The starting design is a 121-residue nanobody that sits against a largely helical face of its target, a carrier domain-containing protein from Actinomycetes.

Target: MTFSPNQRAAGQLRPWLQDRVADFTDRDPATIDTAAPLADLGLDSVYALALCGEIEDHLGVSLEPTIVWDHPTIDALTEYLCGLPVEAGT

Starting nanobody: EVQLLESGGGLVQPGGSLRLSCAASGFTFEVLLESWVRQAPGKGPEWVSGIYGDRGRIYYADSVKGRFTISRDNSKNTLYLQMNSLRAEDTAVYYCAKIARTPGRGFKKYRGQGTLVTVSS

In silico complex, binder last:
């Protein structure tokens, strides 16, 4: 039985997202509140588009950039990404 | 010093076309994202389209898919937006925005002064 590699453990994906957001906002990753709205961390729509691209490259999936607005915290985004369905037969 | 110089805006009738250009200079580091953002009267900024990474993955907002085409000419350091089938709701100031990695850690966002597109009968 073979699944798409787009499923990741939350314990791996959350710190990775923290690091990406820290890089985009010029902050120490340890100071990033994963429950804070991304906009409050300084991530505007242009950076959100860049973040979407980083996630697609990391997970090897196709995503719409709207996922960053629909799931506007690192915690929410982690839950969404971890729950992405695996398409059978691909 | 980084500069973004936008051109191509103007007045056009509905159904018409315009091509926006954004000439870039002074980038000495990798550009992660090249994009167009617009701001219509009475609205907040709205991203329109972007090109991400070296492979040039392209994104469009749903409101412009099928009508707008983003492209770049790396030999001229120029980003383009071809806008076809223009509608009144496309009226906005259009900005070129780019994200580039800085030395060490972090990113900077650069934005031009914008070019006005007016779609009116």

Numbering runs sequentially along each chain, with no antibody scheme. The binder's Leu33, Trp47, Ala97 and Ile99 cover a hydrophobic patch built around target Val46, Tyr47 and Leu49. Its CDR2 loop meets the acidic target residues Glu54, Glu56 and Asp57, while CDR3 reaches target Asp23 and Asp44. All structures and binding effects here are a model's plausible guesses, and none has been measured.

Each variant mutates the parent sequence, meaning the best binder so far.

Problem: In CDR2, Tyr52 rests on target Gly53 and Glu54 and hydrogen bonds to the latter. What does mutating Tyr52 to Val do?

Solution: The variant is predicted to bind far worse, and the model cannot place it reliably. Valine is probably too short to replace the ring.

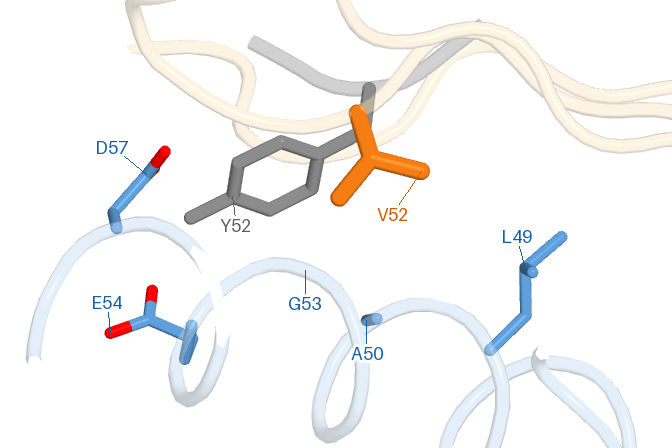
Tyr52 to Val, with the old side chain gray, the new one orange, and target residues including Gly53 and Glu54 blue. Here and below, any dashes link polar atoms that lie close in one sampled model; the text counts only contacts that most of the models share.

Problem: Arg57, also in CDR2, forms salt bridges with target Glu56 and Asp57. What follows from changing Arg57 to Glu?

Solution: Predicted binding is worse. Both bridges vanish, and the new carboxylate lies near target Glu56, which likely repels it.

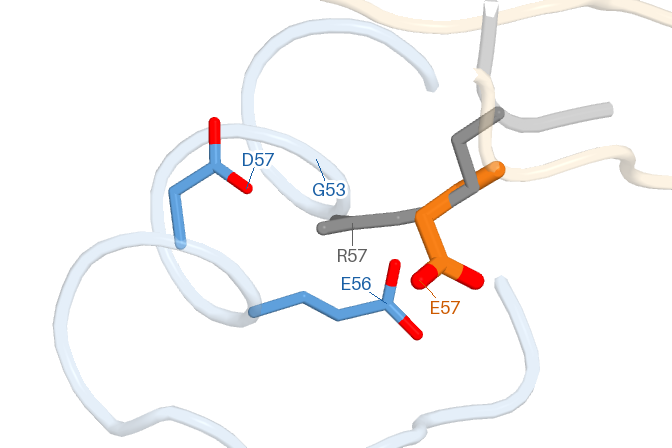
Arg57 to Glu, beside target Glu56 and Asp57.

Problem: Leu32 in CDR1 touches target Phe24. How does Leu32 to Asp fare together with Arg57 to Val, opposite target Glu56 and Asp57?

Solution: This pair is predicted to bind worse. Asp32 finds no lasting partner and Val57 only grazes target Glu56. Gains elsewhere, including a salt bridge from binder Arg105 to target Asp19, apparently fail to compensate. The blame cannot be divided between the two mutations.

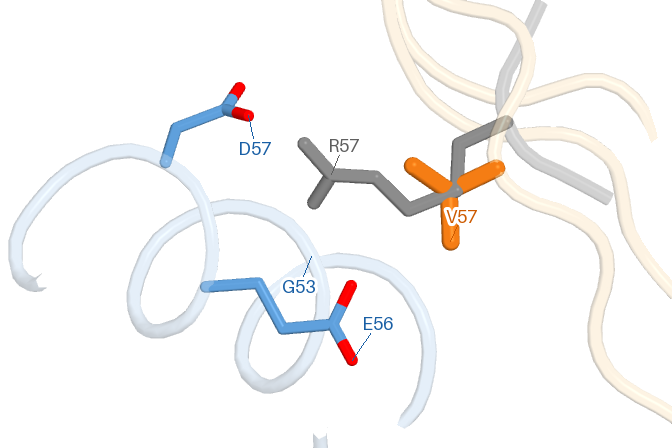
Arg57 to Val, with target Gly53, Glu56 and Asp57.

Problem: What if the ring lying on target Gly53 and Glu54 grows, through Tyr52 to Trp?

Solution: Binding is expected to be much worse, and no convincing arrangement emerges. The bulkier indole may not fit against this helix.

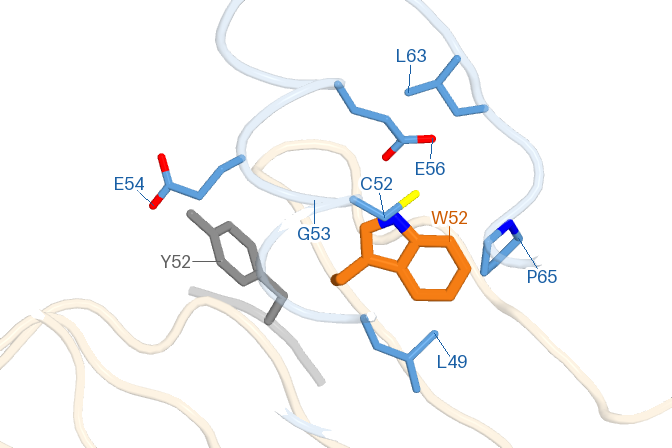
Tyr52 to Trp, with target residues including Leu49, Gly53 and Glu56.

Problem: Back at the contact with target Phe24, what is the effect of Leu32 to Arg?

Solution: The model predicts worse binding, even though Arg32 forms salt bridges with target Glu54 and Asp57. Leucine's nonpolar contact may be worth more here than a charge.

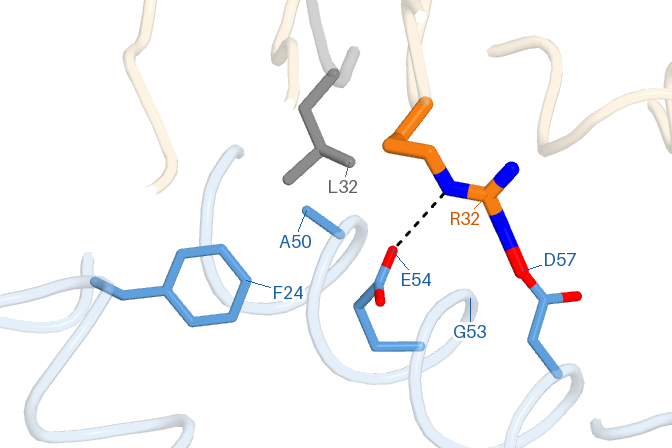
Leu32 to Arg, near target Phe24, Glu54 and Asp57.

Problem: Its CDR1 neighbour Leu33 nestles against target Val46 and Leu49. How does Leu33 to Gln turn out?

Solution: It is predicted to bind far worse, with no dependable position on the target. Burying a polar amide in the hydrophobic patch is probably costly.

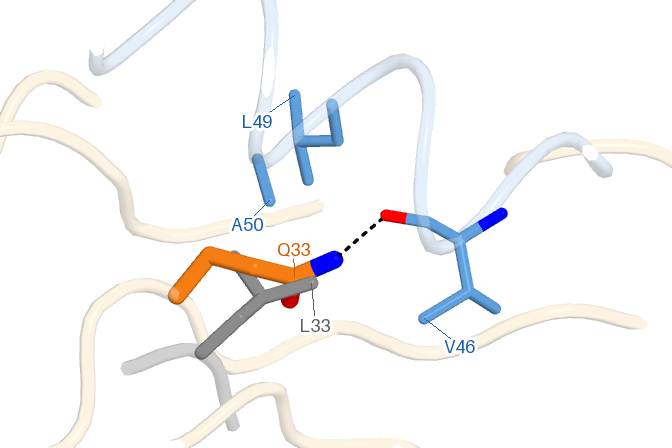
Leu33 to Gln, with target Val46, Leu49 and Ala50.

Problem: Lys109 in CDR3 makes a salt bridge with target Asp44 and lies across target Val46 and Tyr47. What comes of Lys109 to Gln?

Solution: This variant is predicted to bind better and becomes the parent sequence. Gln109 keeps the packing, hydrogen bonds to target Asp44 and adds a backbone hydrogen bond with target Tyr47. A neutral amide may suit the edge of the patch better than a charge.

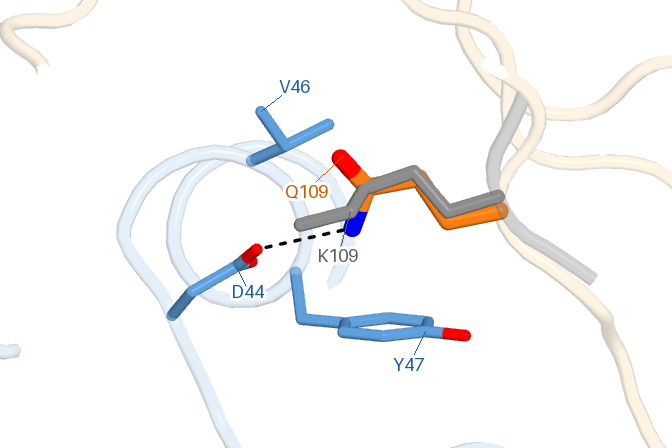
Lys109 to Gln, with target Asp44, Val46 and Tyr47.

Problem: Binder Tyr52 hydrogen bonds to target Glu54. What happens when Tyr52 to Phe removes its hydroxyl?

Solution: Predicted binding is about the same, so the parent sequence keeps tyrosine. Phe52 covers target Ala50, Gly53 and Glu54, while binder Tyr59 leaves target Cys52. In this background, the ring seems to matter more than the hydrogen bond.

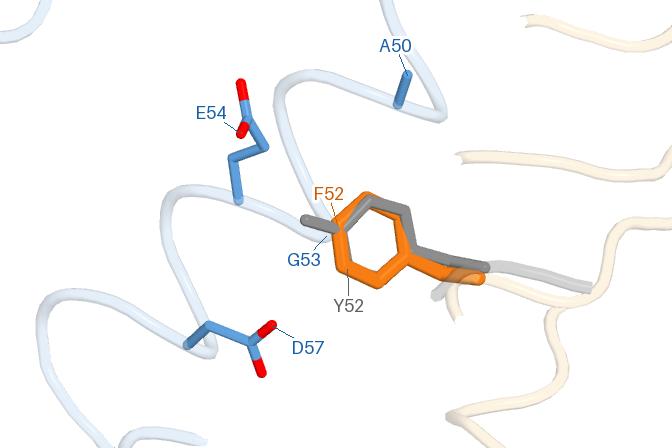
Tyr52 to Phe, alongside target Ala50, Gly53 and Glu54.

Problem: Binder Gln109 now hydrogen bonds with target Asp44 and Tyr47. How does Gln109 to Tyr compare?

Solution: Far worse binding is predicted. Tyr109 still touches target Val46 and Tyr47, but both hydrogen bonds go, and binder Ala97 loses target Val46. The ring probably cannot reproduce the amide's geometry and may displace its neighbours.

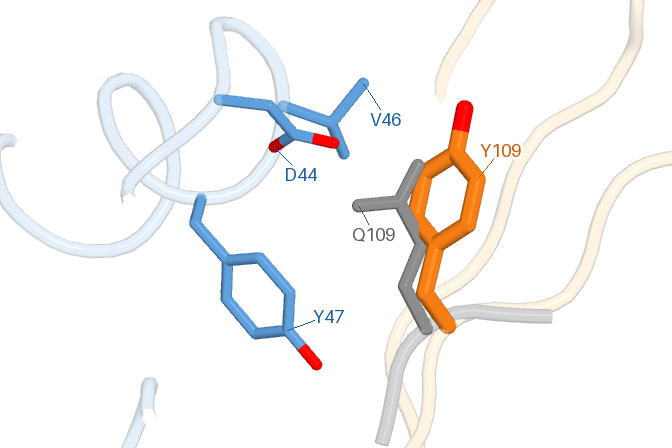
Gln109 to Tyr, beside target Asp44, Val46 and Tyr47.

Problem: Gly50 in CDR2 only brushes target Leu49. What does adding a side chain with Gly50 to Met do?

Solution: The variant is predicted to bind much worse, and its placement becomes uncertain. There may be no room for methionine, however well its chemistry matches the patch.

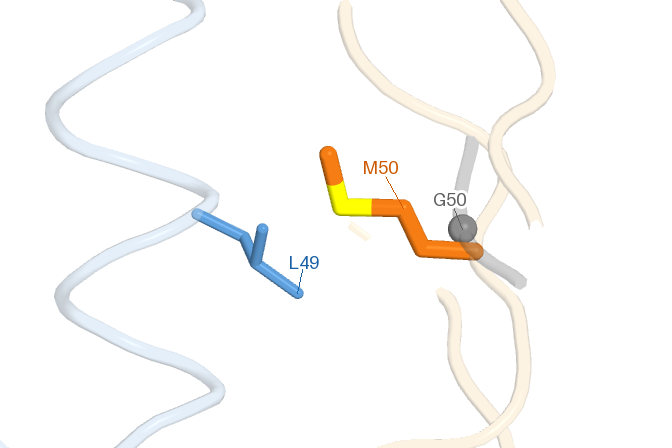
Gly50 to Met, with target Leu49.

Problem: At the same spot by target Leu49, what about Gly50 to Arg?

Solution: This too is expected to bind far worse, again without a trustworthy complex. The same result from a nonpolar and a charged side chain suggests that size is the trouble.

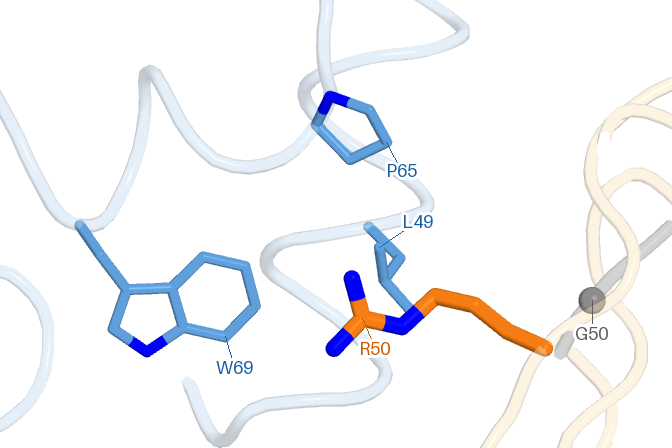
Gly50 to Arg, with target Leu49, Pro65 and Trp69.

Problem: Binder Tyr52 sits on target Gly53 and Glu54, in an acidic stretch. How does Tyr52 to Arg fare?

Solution: Computed binding is far worse. Arg52 touches target Gly53 and pairs with target Asp57, but contact with target Glu54 is gone, and binder Tyr59 slips off target Cys52. A salt bridge seems a poor substitute for the flat ring.

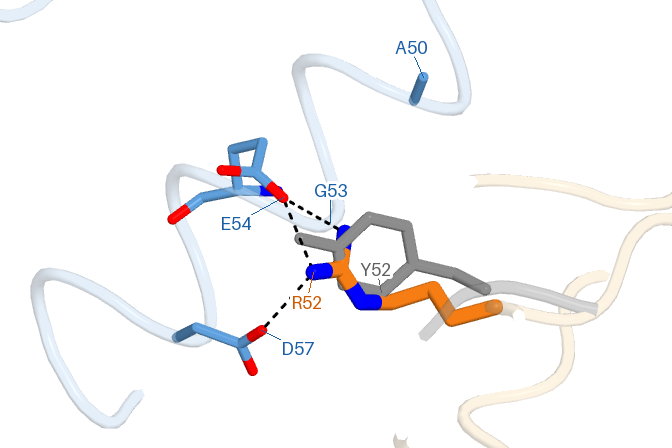
Tyr52 to Arg, near target Gly53, Glu54 and Asp57.

Problem: Ile99 in CDR3 leans on target Val46 and Tyr47. What results from trimming Ile99 to Val?

Solution: The variant is predicted to bind better, and Val99 joins Gln109 in the parent sequence. Valine keeps only the contact with target Tyr47, and elsewhere binder Asp62 no longer sits near the like-charged target Glu64. The nanobody may settle a little differently, but the contacts do not clearly explain the gain.

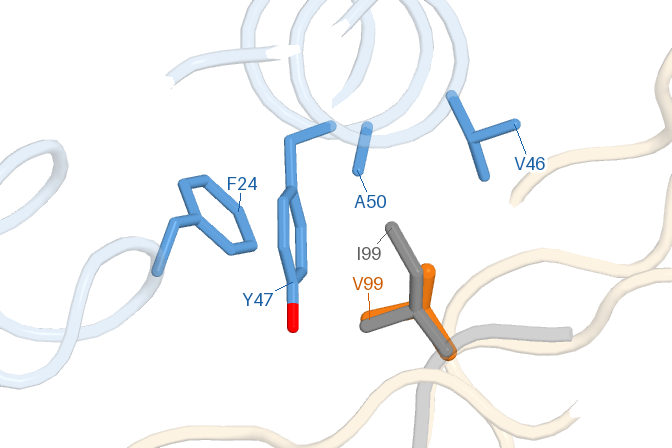
Ile99 to Val, with target Val46, Tyr47 and Ala50.

Problem: Arg101 in CDR3 has no persistent contact with the target. Does Arg101 to Lys change anything?

Solution: Predicted binding is essentially unchanged, and the mutation is not kept. Lys101 also stays clear of the target, so this swap of like charges presumably has little to act on.

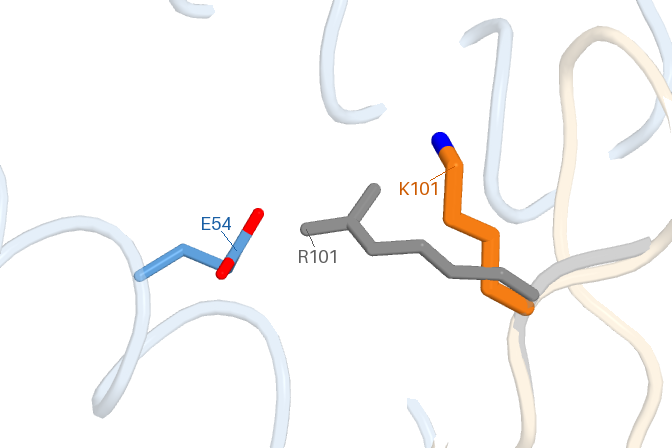
Arg101 to Lys, with target Glu54.

Problem: Also in CDR3, Pro103 makes no regular contact, while Phe107 lies on target Asp23 and Phe24, its backbone hydrogen bonded to that of the aspartate. What do Pro103 to Ala and Phe107 to Arg do together?

Solution: Better binding is predicted, and both mutations enter the parent sequence. Ala103 remains off the interface. Arg107 preserves the packing and backbone bond and adds salt bridges to target Asp23 and Glu54, though it comes close to target Arg20. Binder Tyr52 and Val99 gain contact with target Ala50. Meanwhile, binder Leu32 leaves target Phe24, and Tyr52 loses hydrogen bonds to target Glu54 and Asp57. The new bridges are a plausible cause, but neither mutation is tested alone.

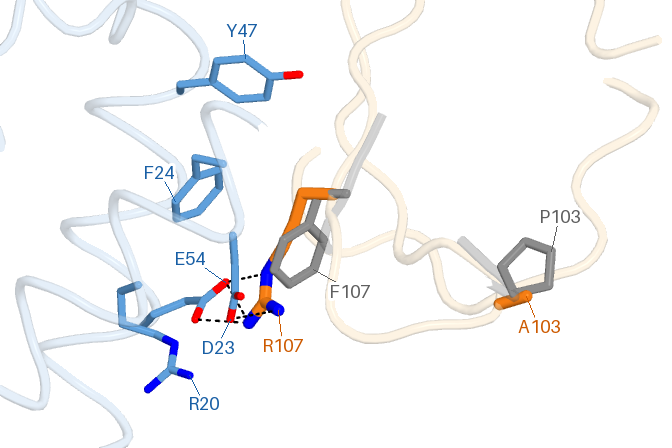
Phe107 to Arg and Pro103 to Ala, with target Arg20, Asp23, Phe24 and Glu54.

Problem: Binder Tyr52 now rests on target Ala50, Gly53 and Glu54 without those hydrogen bonds. What does Tyr52 to Phe do in this setting?

Solution: This time it is predicted to bind far worse. Phe52 touches only target Gly53, binder Leu33 and Tyr59 lose target Leu49, and binder Trp47 loses target Pro65. The wider interface appears to loosen, though the contacts do not show why the hydroxyl matters. A mutation that is neutral in one parent sequence need not be neutral in another.

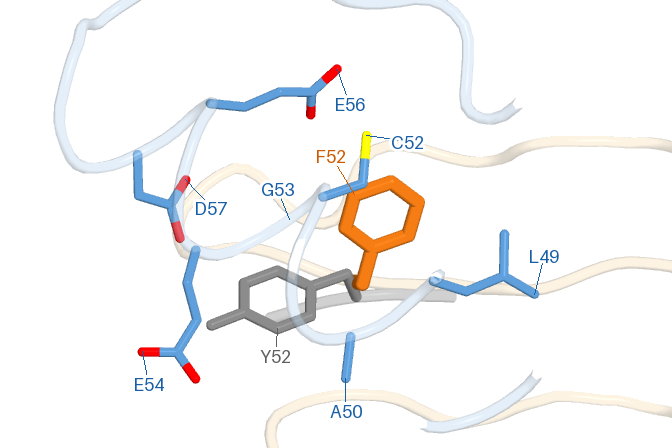
Tyr52 to Phe, with target residues including Leu49, Ala50, Gly53 and Glu54.

The best design overall carries Ile99 to Val, Pro103 to Ala, Phe107 to Arg and Lys109 to Gln. It is predicted to bind far better than the start, with a confidently modelled interface.

Final nanobody: EVQLLESGGGLVQPGGSLRLSCAASGFTFEVLLESWVRQAPGKGPEWVSGIYGDRGRIYYADSVKGRFTISRDNSKNTLYLQMNSLRAEDTAVYYCAKVARTAGRGRKQYRGQGTLVTVSS

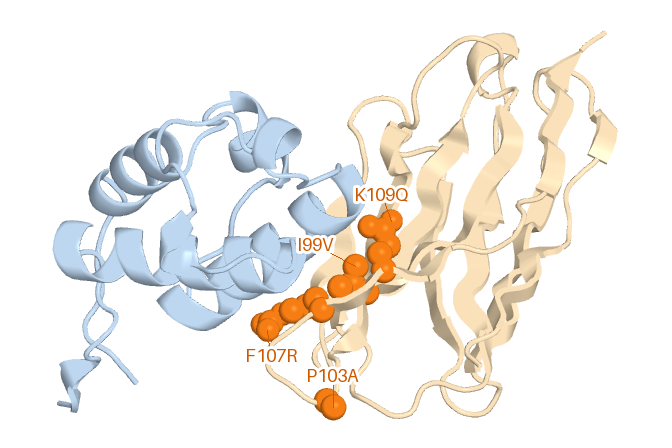
The whole final complex, with the target pale blue, the binder pale orange, and side chains that differ from the start as orange spheres.

For this target, the predictions favor a close nonpolar fit over its Val46, Tyr47, Leu49 and Ala50, supplied by binder Leu33, Trp47, Ala97 and a compact Val99. They favor tyrosine at binder position 52, lying over target Gly53, with Tyr59 packed along the same helix. Around that core, they favor a neutral amide at binder position 109 for hydrogen bonds with target Asp44 and Tyr47, and arginine at 57 facing target Glu56. Arginine at 107, tested only alongside Ala103, bridges target Asp23 and Glu54.

On the binder, the predictions argue against long side chains at position 50, a polar residue at 33, a charge at 32, an acid at 57 and a bulky ring at 109. Replacing Tyr52 is risky even with phenylalanine. Acidic as this surface is, new salt bridges are favored only in the variant where the mutated residue also keeps its existing packing.